# A minibinder for a strand-and-loop site on Q8LAR0

This site on the target protein, UniProt Q8LAR0, poses a problem of mixed chemistry. Aromatic rings and a proline lie on strands, bordered by loops that carry charged side chains and polar backbone groups. A binder has to cover nonpolar surface while compensating for the water it strips from the polar groups nearby.

Target sequence: FNDGLLPNGDFELGPRHSDMKGTQVINITAIPNWELSGFVEYIPSGHKQGDMILVVPKGAFAVRLGNEASIKQKISVKKGSYYSITFSAARTCAQDERLNVSVAPHHAVMPIQTVYSSSGWDLYSWAFKAQSDYADIVIHNPGVEEDPACGPLIDGVAMRALFPPRPTNKNILKNGGFEEGPWVLPNISSGVLIPPNSIDDHSPLPGWMVESLKAVKYIDSDHFSVPQGRRAVELVAGKESAVAQVVRTIPGKTYVLSFSVGDASNACAGSMIVEAFAGKDTIKVPYESKGKGGFKRSSLRFVAVSSRTRVMFYSTFYAMRNDDFSSLCGPVIDDVKLLSARRP

Starting minibinder, 92 residues: SKVTLRIEFTVPDPETAEKIAEHLKDSIEWVAELLGLEVEIEVEVRGDTVIVTIKIKGDPEEIEILIKSLLLYLEDQAAKLGAKVEVEVERE

Predicted structure:
Amino acid sequence: FNDGLLPNGDFELGPRHSDMKGTQVINITAIPNWELSGFVEYIPSGHKQGDMILVVPKGAFAVRLGNEASIKQKISVKKGSYYSITFSAARTCAQDERLNVSVAPHHAVMPIQTVYSSSGWDLYSWAFKAQSDYADIVIHNPGVEEDPACGPLIDGVAMRALFPPRPTNKNILKNGGFEEGPWVLPNISSGVLIPPNSIDDHSPLPGWMVESLKAVKYIDSDHFSVPQGRRAVELVAGKESAVAQVVRTIPGKTYVLSFSVGDASNACAGSMIVEAFAGKDTIKVPYESKGKGGFKRSSLRFVAVSSRTRVMFYSTFYAMRNDDFSSLCGPVIDDVKLLSARRP
Amino acid sequence: SKVTLRIEFTVPDPETAEKIAEHLKDSIEWVAELLGLEVEIEVEVRGDTVIVTIKIKGDPEEIEILIKSLLLYLEDQAAKLGAKVEVEVERE
């Protein structure tokens, strides 16, 4: 296994014409490297469907998953290792659409929404721990609509090996720089959605749980302004946006939580407040964003009251980007450190 | 409306050239059928070079969609295979 697109993960190797009825793929093995079921279409970029022109994010082709449709690929993996899956998806109907991504026995249902980018395409991510030397990657539309072709477009299916981060001698918090995370497709500048996760799911952002009802965005320095390194997290607007990590602490010992708050240079202007928590201790960090990048550093000194301390970053900033007035946006968090303090 | 395309596609080896030529013809015929276009396709393989001549008749808007889709596909294949692509378009 190599990080990046799965074999034919961009669907640029398509079915033979004889295996097609219009755009519908009839033969379940007609798309190289993929096993199909249900109503599956192979869509050339620019194809018209009613008043909609279907434009794919990379290359010339994408796959549309209609009623109860799925695509599956078996991938060699290392048993016990962690992997993230990234894929692009877009709605094609005016109805609720969702995708179920699975590697048995685990799965996640991901709503396909239009509030994160103005193009209608977003990058979704999920993670799993390999239970054997093979993973059957399944992306499935569980929906059933009157129009059997109704369902999400998919493109750019990629996978990346995740290495669980370890604390360093000084920084007790894992993956505080967010440098470990899902595959970022190089030609797509929308960031990668990290979905809300339960304790039973593996996070594509190792060490962190998304504790809000909606996803957060994983952003890269090639397409966004980040405070440090190559990666950061945007607490994307909505009613609530939150990420958290539980760390081991020594009761009675003093710690300093330090972090950066900024904006992604994505025209997300406004008066932002990020609230940082360490257990019951908190600090509110105001940040006046011009949407042009930049950050400030802040810290929270606290005395641990438990052997486990929950660190959380929280935002209720609700705004659309000033350059498209339709994409949710929010403050950026990066460079999170939890250090023991010197004795007075 | 009527458009003629001439595509020269140079790849590292002759076996790859023949595979690309077969697939390209099949794909163009499929997309042309979807768009309601009449196409005549001539494919010639000369060693590591594929020469495809496409004569397209039909609605001008749909012809431009086919051309754009084909150029996207060729660009992607060139990047993956280290191939060189030259395209000439004659519109009537």

All structures and changes in binding described here come from computation, not from measurement. The binder meets the target with two helices. Each mutant is made from, and compared with, the parent sequence, meaning the best binder design up to that point.

## The central contacts of the two helices

S69W replaces a helix 2 serine that only grazes the target's Pro44, Ser45 and Ala60. The mutant is predicted to bind much more weakly and is dropped. Its placement on the target is uncertain, so no new contacts can be assigned, but an indole may simply be too large for the space between helix and strand.

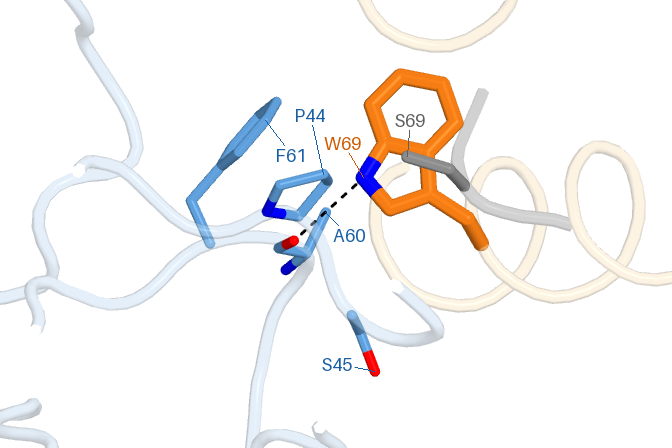
S69W near target Pro44, Ser45, Ala60 and Phe61, with the old side chain in gray, the new one in orange and target residues in blue. These views use one predicted model apiece and draw its polar contacts as dashes; the description keeps to bonds found in a majority of the models.

W30F changes a helix 1 tryptophan that lies against target His17, Met20, Thr23, Tyr42, Pro44 and Phe61 and hydrogen-bonds to the backbone of Gly22. The mutation is predicted to be deleterious, and Trp30 stays. No reliable binding geometry emerges. Phenylalanine is aromatic but lacks the indole's breadth and its NH donor, either of which could matter.

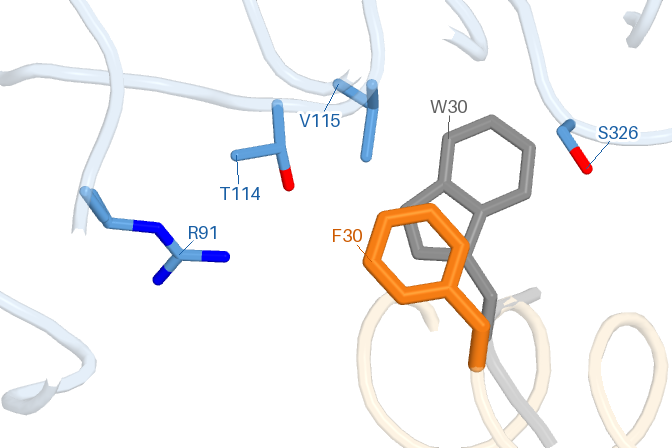
W30F, with the parent binder overlaid on the new pose and target Arg91, Thr114, Val115 and Ser326 drawn.

S69V puts a small, branched side chain in place of the serine that skims target Pro44, Ser45 and Ala60. This mutant is predicted to bind much more tightly and becomes the parent sequence. Val69 rests on target Pro44 and Phe61, and binder Asp76 gains a salt bridge to target Lys58. Valine probably fills a small hydrophobic gap that serine leaves open and tryptophan overfills.

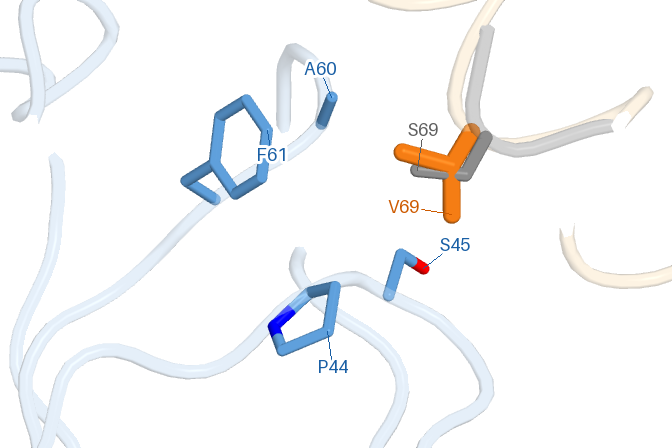
S69V beside target Pro44, Ser45, Ala60 and Phe61.

V69Y/D76N alters both that valine, seated on target Pro44 and Phe61, and binder Asp76, which pairs with target Lys58 but also lies close to the target's acidic Asp10 and Glu12. Much weaker binding is predicted, and neither mutation is kept. The complex cannot be modelled with confidence. Crowding by tyrosine would agree with the S69W result, although the effect of removing the aspartate's charge cannot be separated from it.

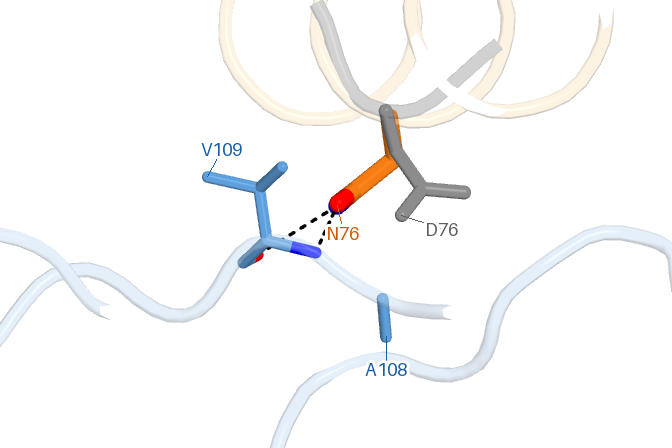
D76N, with the parent binder overlaid on the new pose and target Ala108 and Val109 drawn.

V69T/Q77V makes the same valine more polar and replaces a helix 2 glutamine that has no lasting contact with the target. The pair is predicted to be deleterious, so the parent sequence stands. Thr69 hydrogen-bonds to the backbone of target Ser45 and still meets Phe61, but no longer Pro44, and binder Asp76 loses its salt bridge. The hydrogen bond may not repay the cost of burying a hydroxyl, though Q77V could also contribute.

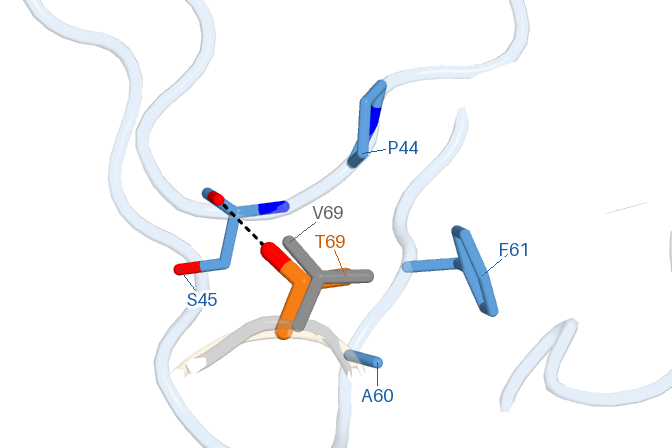
V69T with target Pro44, Ser45, Ala60 and Phe61.

## Helix 1 and the flanking contacts

D26E lengthens a helix 1 aspartate that leans on target His17 and hydrogen-bonds to its backbone. The mutant is predicted to bind slightly more weakly and is set aside. Glu26 keeps the hydrogen bond but lies against target Arg16, while target Pro44 trades contact with binder Val69 for Val31. The extra methylene may nudge the binder into a slightly poorer seat.

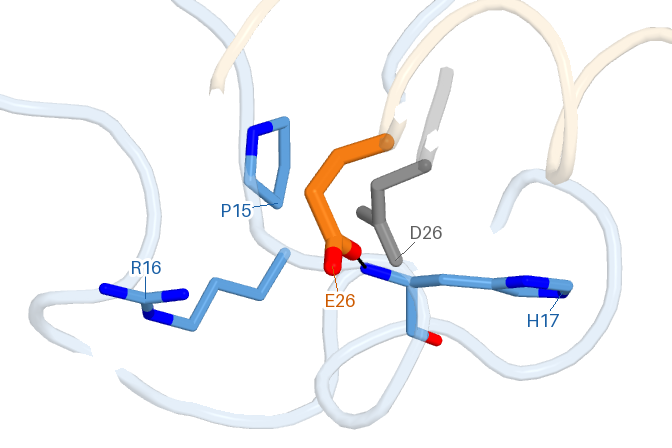
D26E next to target Pro15, Arg16 and His17.

S27L/Q77M makes a polar residue on each helix hydrophobic; neither original side chain touches the target consistently. Tighter binding is predicted, and both mutations join the parent sequence. Leu27 reaches target Phe61, whereas Met77 finds no regular partner, and the salt bridge from binder Asp76 to target Lys58 disappears. Added nonpolar cover for the phenyl ring is the likeliest explanation, but neither mutation is tested alone.

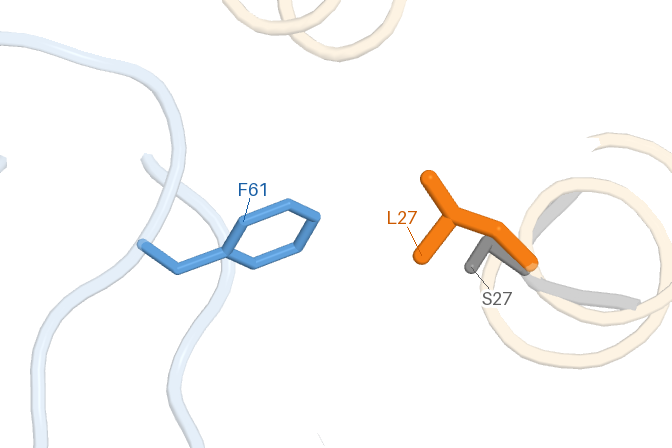
S27L and target Phe61.

W30V/E62Q replaces the tryptophan that spans the target from His17 to Phe61, along with a helix 2 glutamate that just brushes target Lys48. The combination is predicted to be strongly deleterious and is discarded. The binder has no well-defined position in the model. Loss of the indole is the more plausible cause, given W30F, since valine can supply neither its surface nor its hydrogen bond.

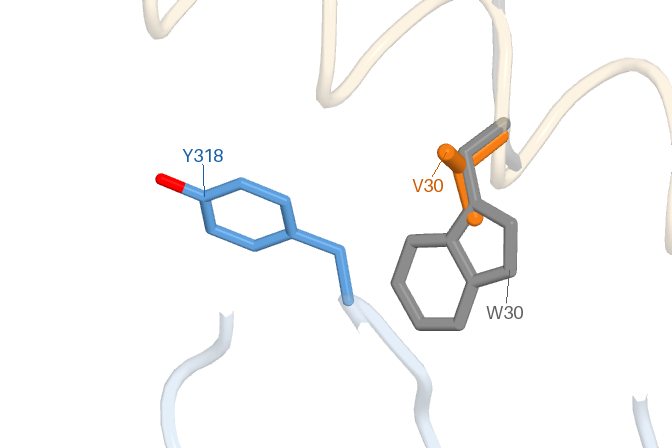
W30V, with the parent binder overlaid on the new pose and target Tyr318 drawn.

V31M/K80R changes a helix 1 valine with no persistent target contact and a helix 2 lysine that forms a salt bridge with target Asp10. The pair is predicted to be neutral, and the parent sequence is retained. Arg80 preserves the salt bridge, as expected of another long, positive side chain. Met31 reaches target Pro44 and binder His23 hydrogen-bonds to target Arg16; the contacts do not explain why these additions bring no gain.

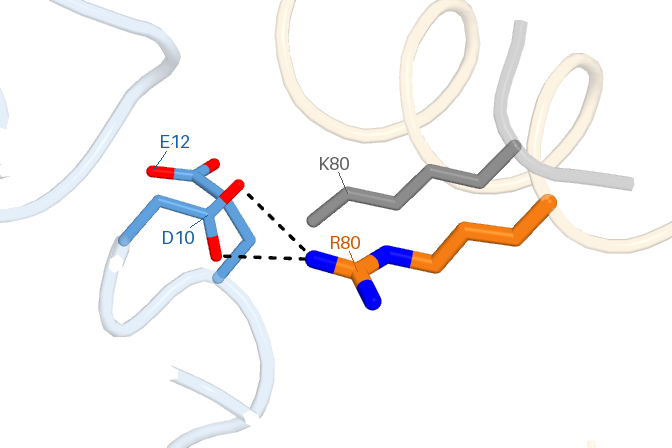
K80R with target Asp10 and Glu12.

D26S/V31Y shortens the aspartate, which in this parent touches target Arg16 and His17 and bonds to the His17 backbone, and enlarges the unengaged Val31. This mutant is predicted to bind much more weakly and goes no further. Ser26 keeps the hydrogen bond and Tyr31 meets target Pro44. Binder His23 and Leu34 pick up contacts, but Trp30, Leu34 and Ile65 part from target Phe61, Pro44 and Gly46, respectively. Tyrosine may displace its neighbours, and losing a negative charge near target Arg16 may add to the cost.

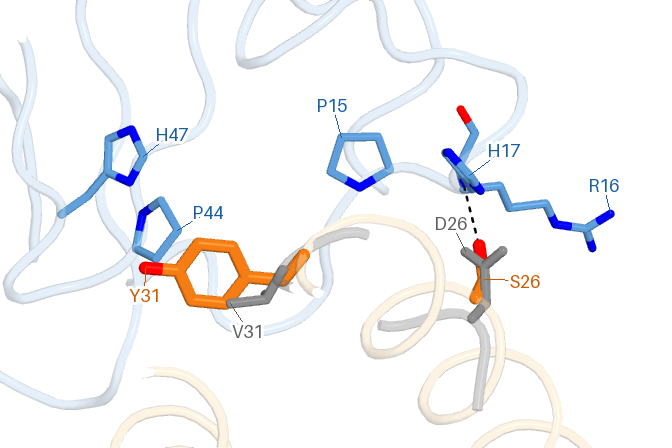
D26S and V31Y with target Pro15, Arg16, His17, Pro44 and His47.

V31L/Y73W changes the same unengaged valine together with a helix 2 tyrosine that lies on target Phe61. The mutations are predicted to be slightly beneficial, and both are carried forward. Leu31 touches target Pro44, while Trp73 keeps Phe61 and extends to target Glu12, hydrogen-bonding to its backbone. Binder Leu34 and Met77 gain contacts with target His47 and Leu13, respectively, and binder Ile65 loses target Gly46. The modest gain may reflect wider coverage, from either mutation or both.

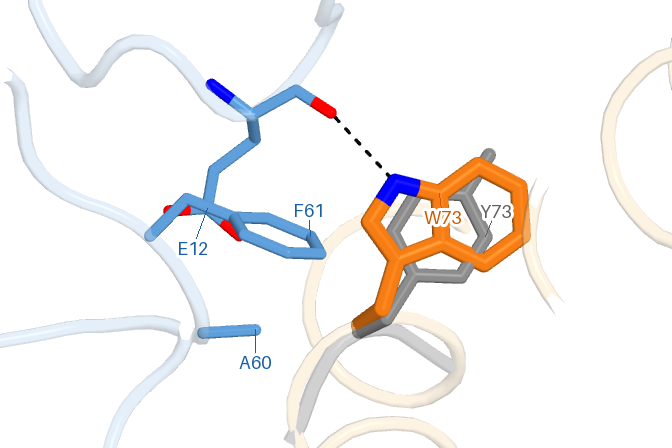
Y73W among target Glu12, Ala60 and Phe61.

## The surface around target Gly22 and Thr23

W30N substitutes a small amide for the indole that bonds to the target's Gly22 backbone and contacts His17, Met20, Thr23, Tyr42, Pro44 and Phe61. The mutant is predicted to bind more weakly, leaving the parent sequence unchanged. Asn30 hydrogen-bonds to target His17 and the Pro15 backbone but does not reach the strands, and binder Glu22 loses its salt bridge to target Arg16. Polar bonds to the loop apparently cannot replace broad burial.

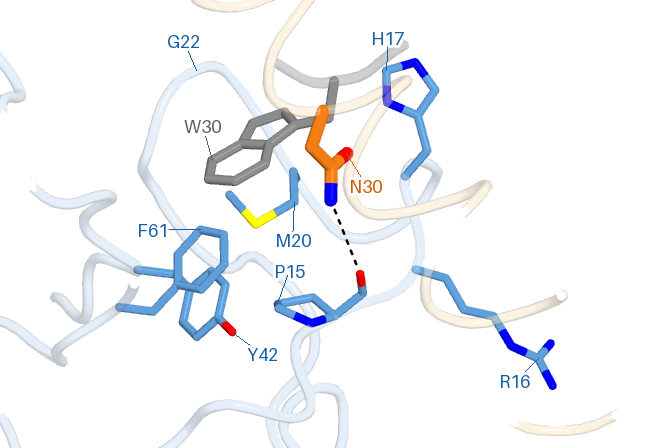
W30N with target Pro15, Arg16, His17, Met20, Gly22, Tyr42 and Phe61.

W30M/K80H exchanges that same tryptophan and the lysine paired with target Asp10. The prediction is a deleterious effect, and neither mutation is adopted. Met30 retains target His17, Met20, Tyr42 and Phe61 but gives up Thr23, Pro44 and the bond to Gly22. His80 scarcely reaches target Asp10, and the salt bridge of binder Glu22 is again absent. Incomplete filling of the tryptophan's space and lost charge pairing could each play a part.

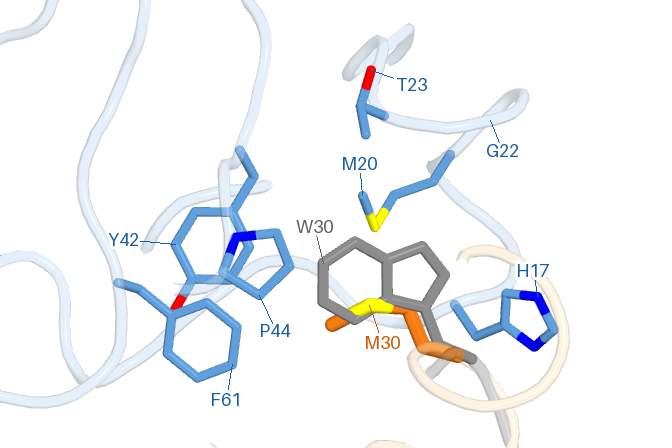
W30M with target His17, Met20, Gly22, Thr23, Tyr42, Pro44 and Phe61.

L34T shortens a helix 1 leucine that covers target Gly22, Thr23, Pro44 and His47. Predicted binding is about the same, and the parent sequence keeps Leu34. Thr34 makes only glancing contact with target Gly22, Thr23 and His47, while binder Glu22 and Asp26 both disengage from target Arg16. The contacts do not account for this tolerance, which suggests that the leucine contributes less than its footprint implies.

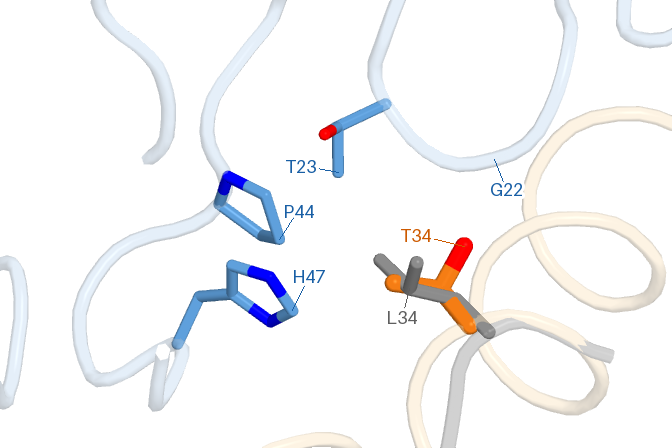
L34T beside target Gly22, Thr23, Pro44 and His47.

## The assembled interface

The best design of the series carries S27L/V31L/S69V/Y73W/Q77M. It is predicted to bind much more tightly than the starting design, and its interface is modelled with confidence.

Final sequence: SKVTLRIEFTVPDPETAEKIAEHLKDLIEWLAELLGLEVEIEVEVRGDTVIVTIKIKGDPEEIEILIKVLLLWLEDMAAKLGAKVEVEVERE

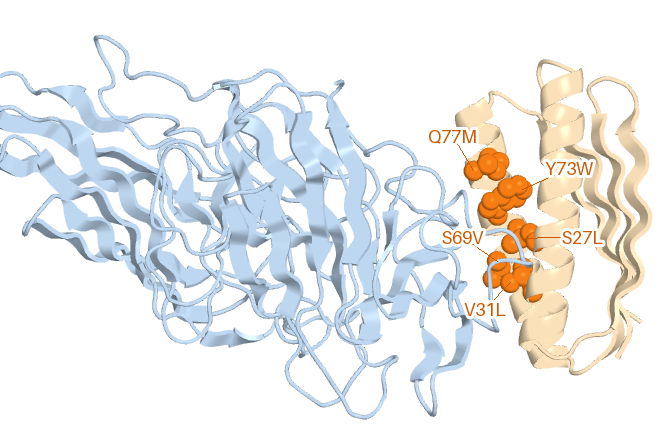
The whole final complex, with the target in pale blue, the binder in pale orange and side chains that differ from the start as orange spheres.

The predictions favor a binder that encloses the target's Pro44 and Phe61 with well-fitted hydrophobic side chains. The clearest preferences are tryptophan at binder position 30, which combines broad packing with a backbone hydrogen bond, and a small, nonpolar valine at 69. Leucines at 27 and 31, tryptophan at 73 and methionine at 77 extend the patch, though their support comes only from paired mutations.

Around the edge, the predictions favor keeping binder Asp26 beside target Arg16 and His17, and lysine or arginine at 80 opposite target Asp10. Binder position 34 accepts either leucine or threonine. Every tested replacement of Trp30 is disfavored, as are large aromatic rings at 69. With less certainty, because each came with a second mutation, the predictions also argue against threonine at 69, tyrosine at 31, serine at 26 and histidine at 80.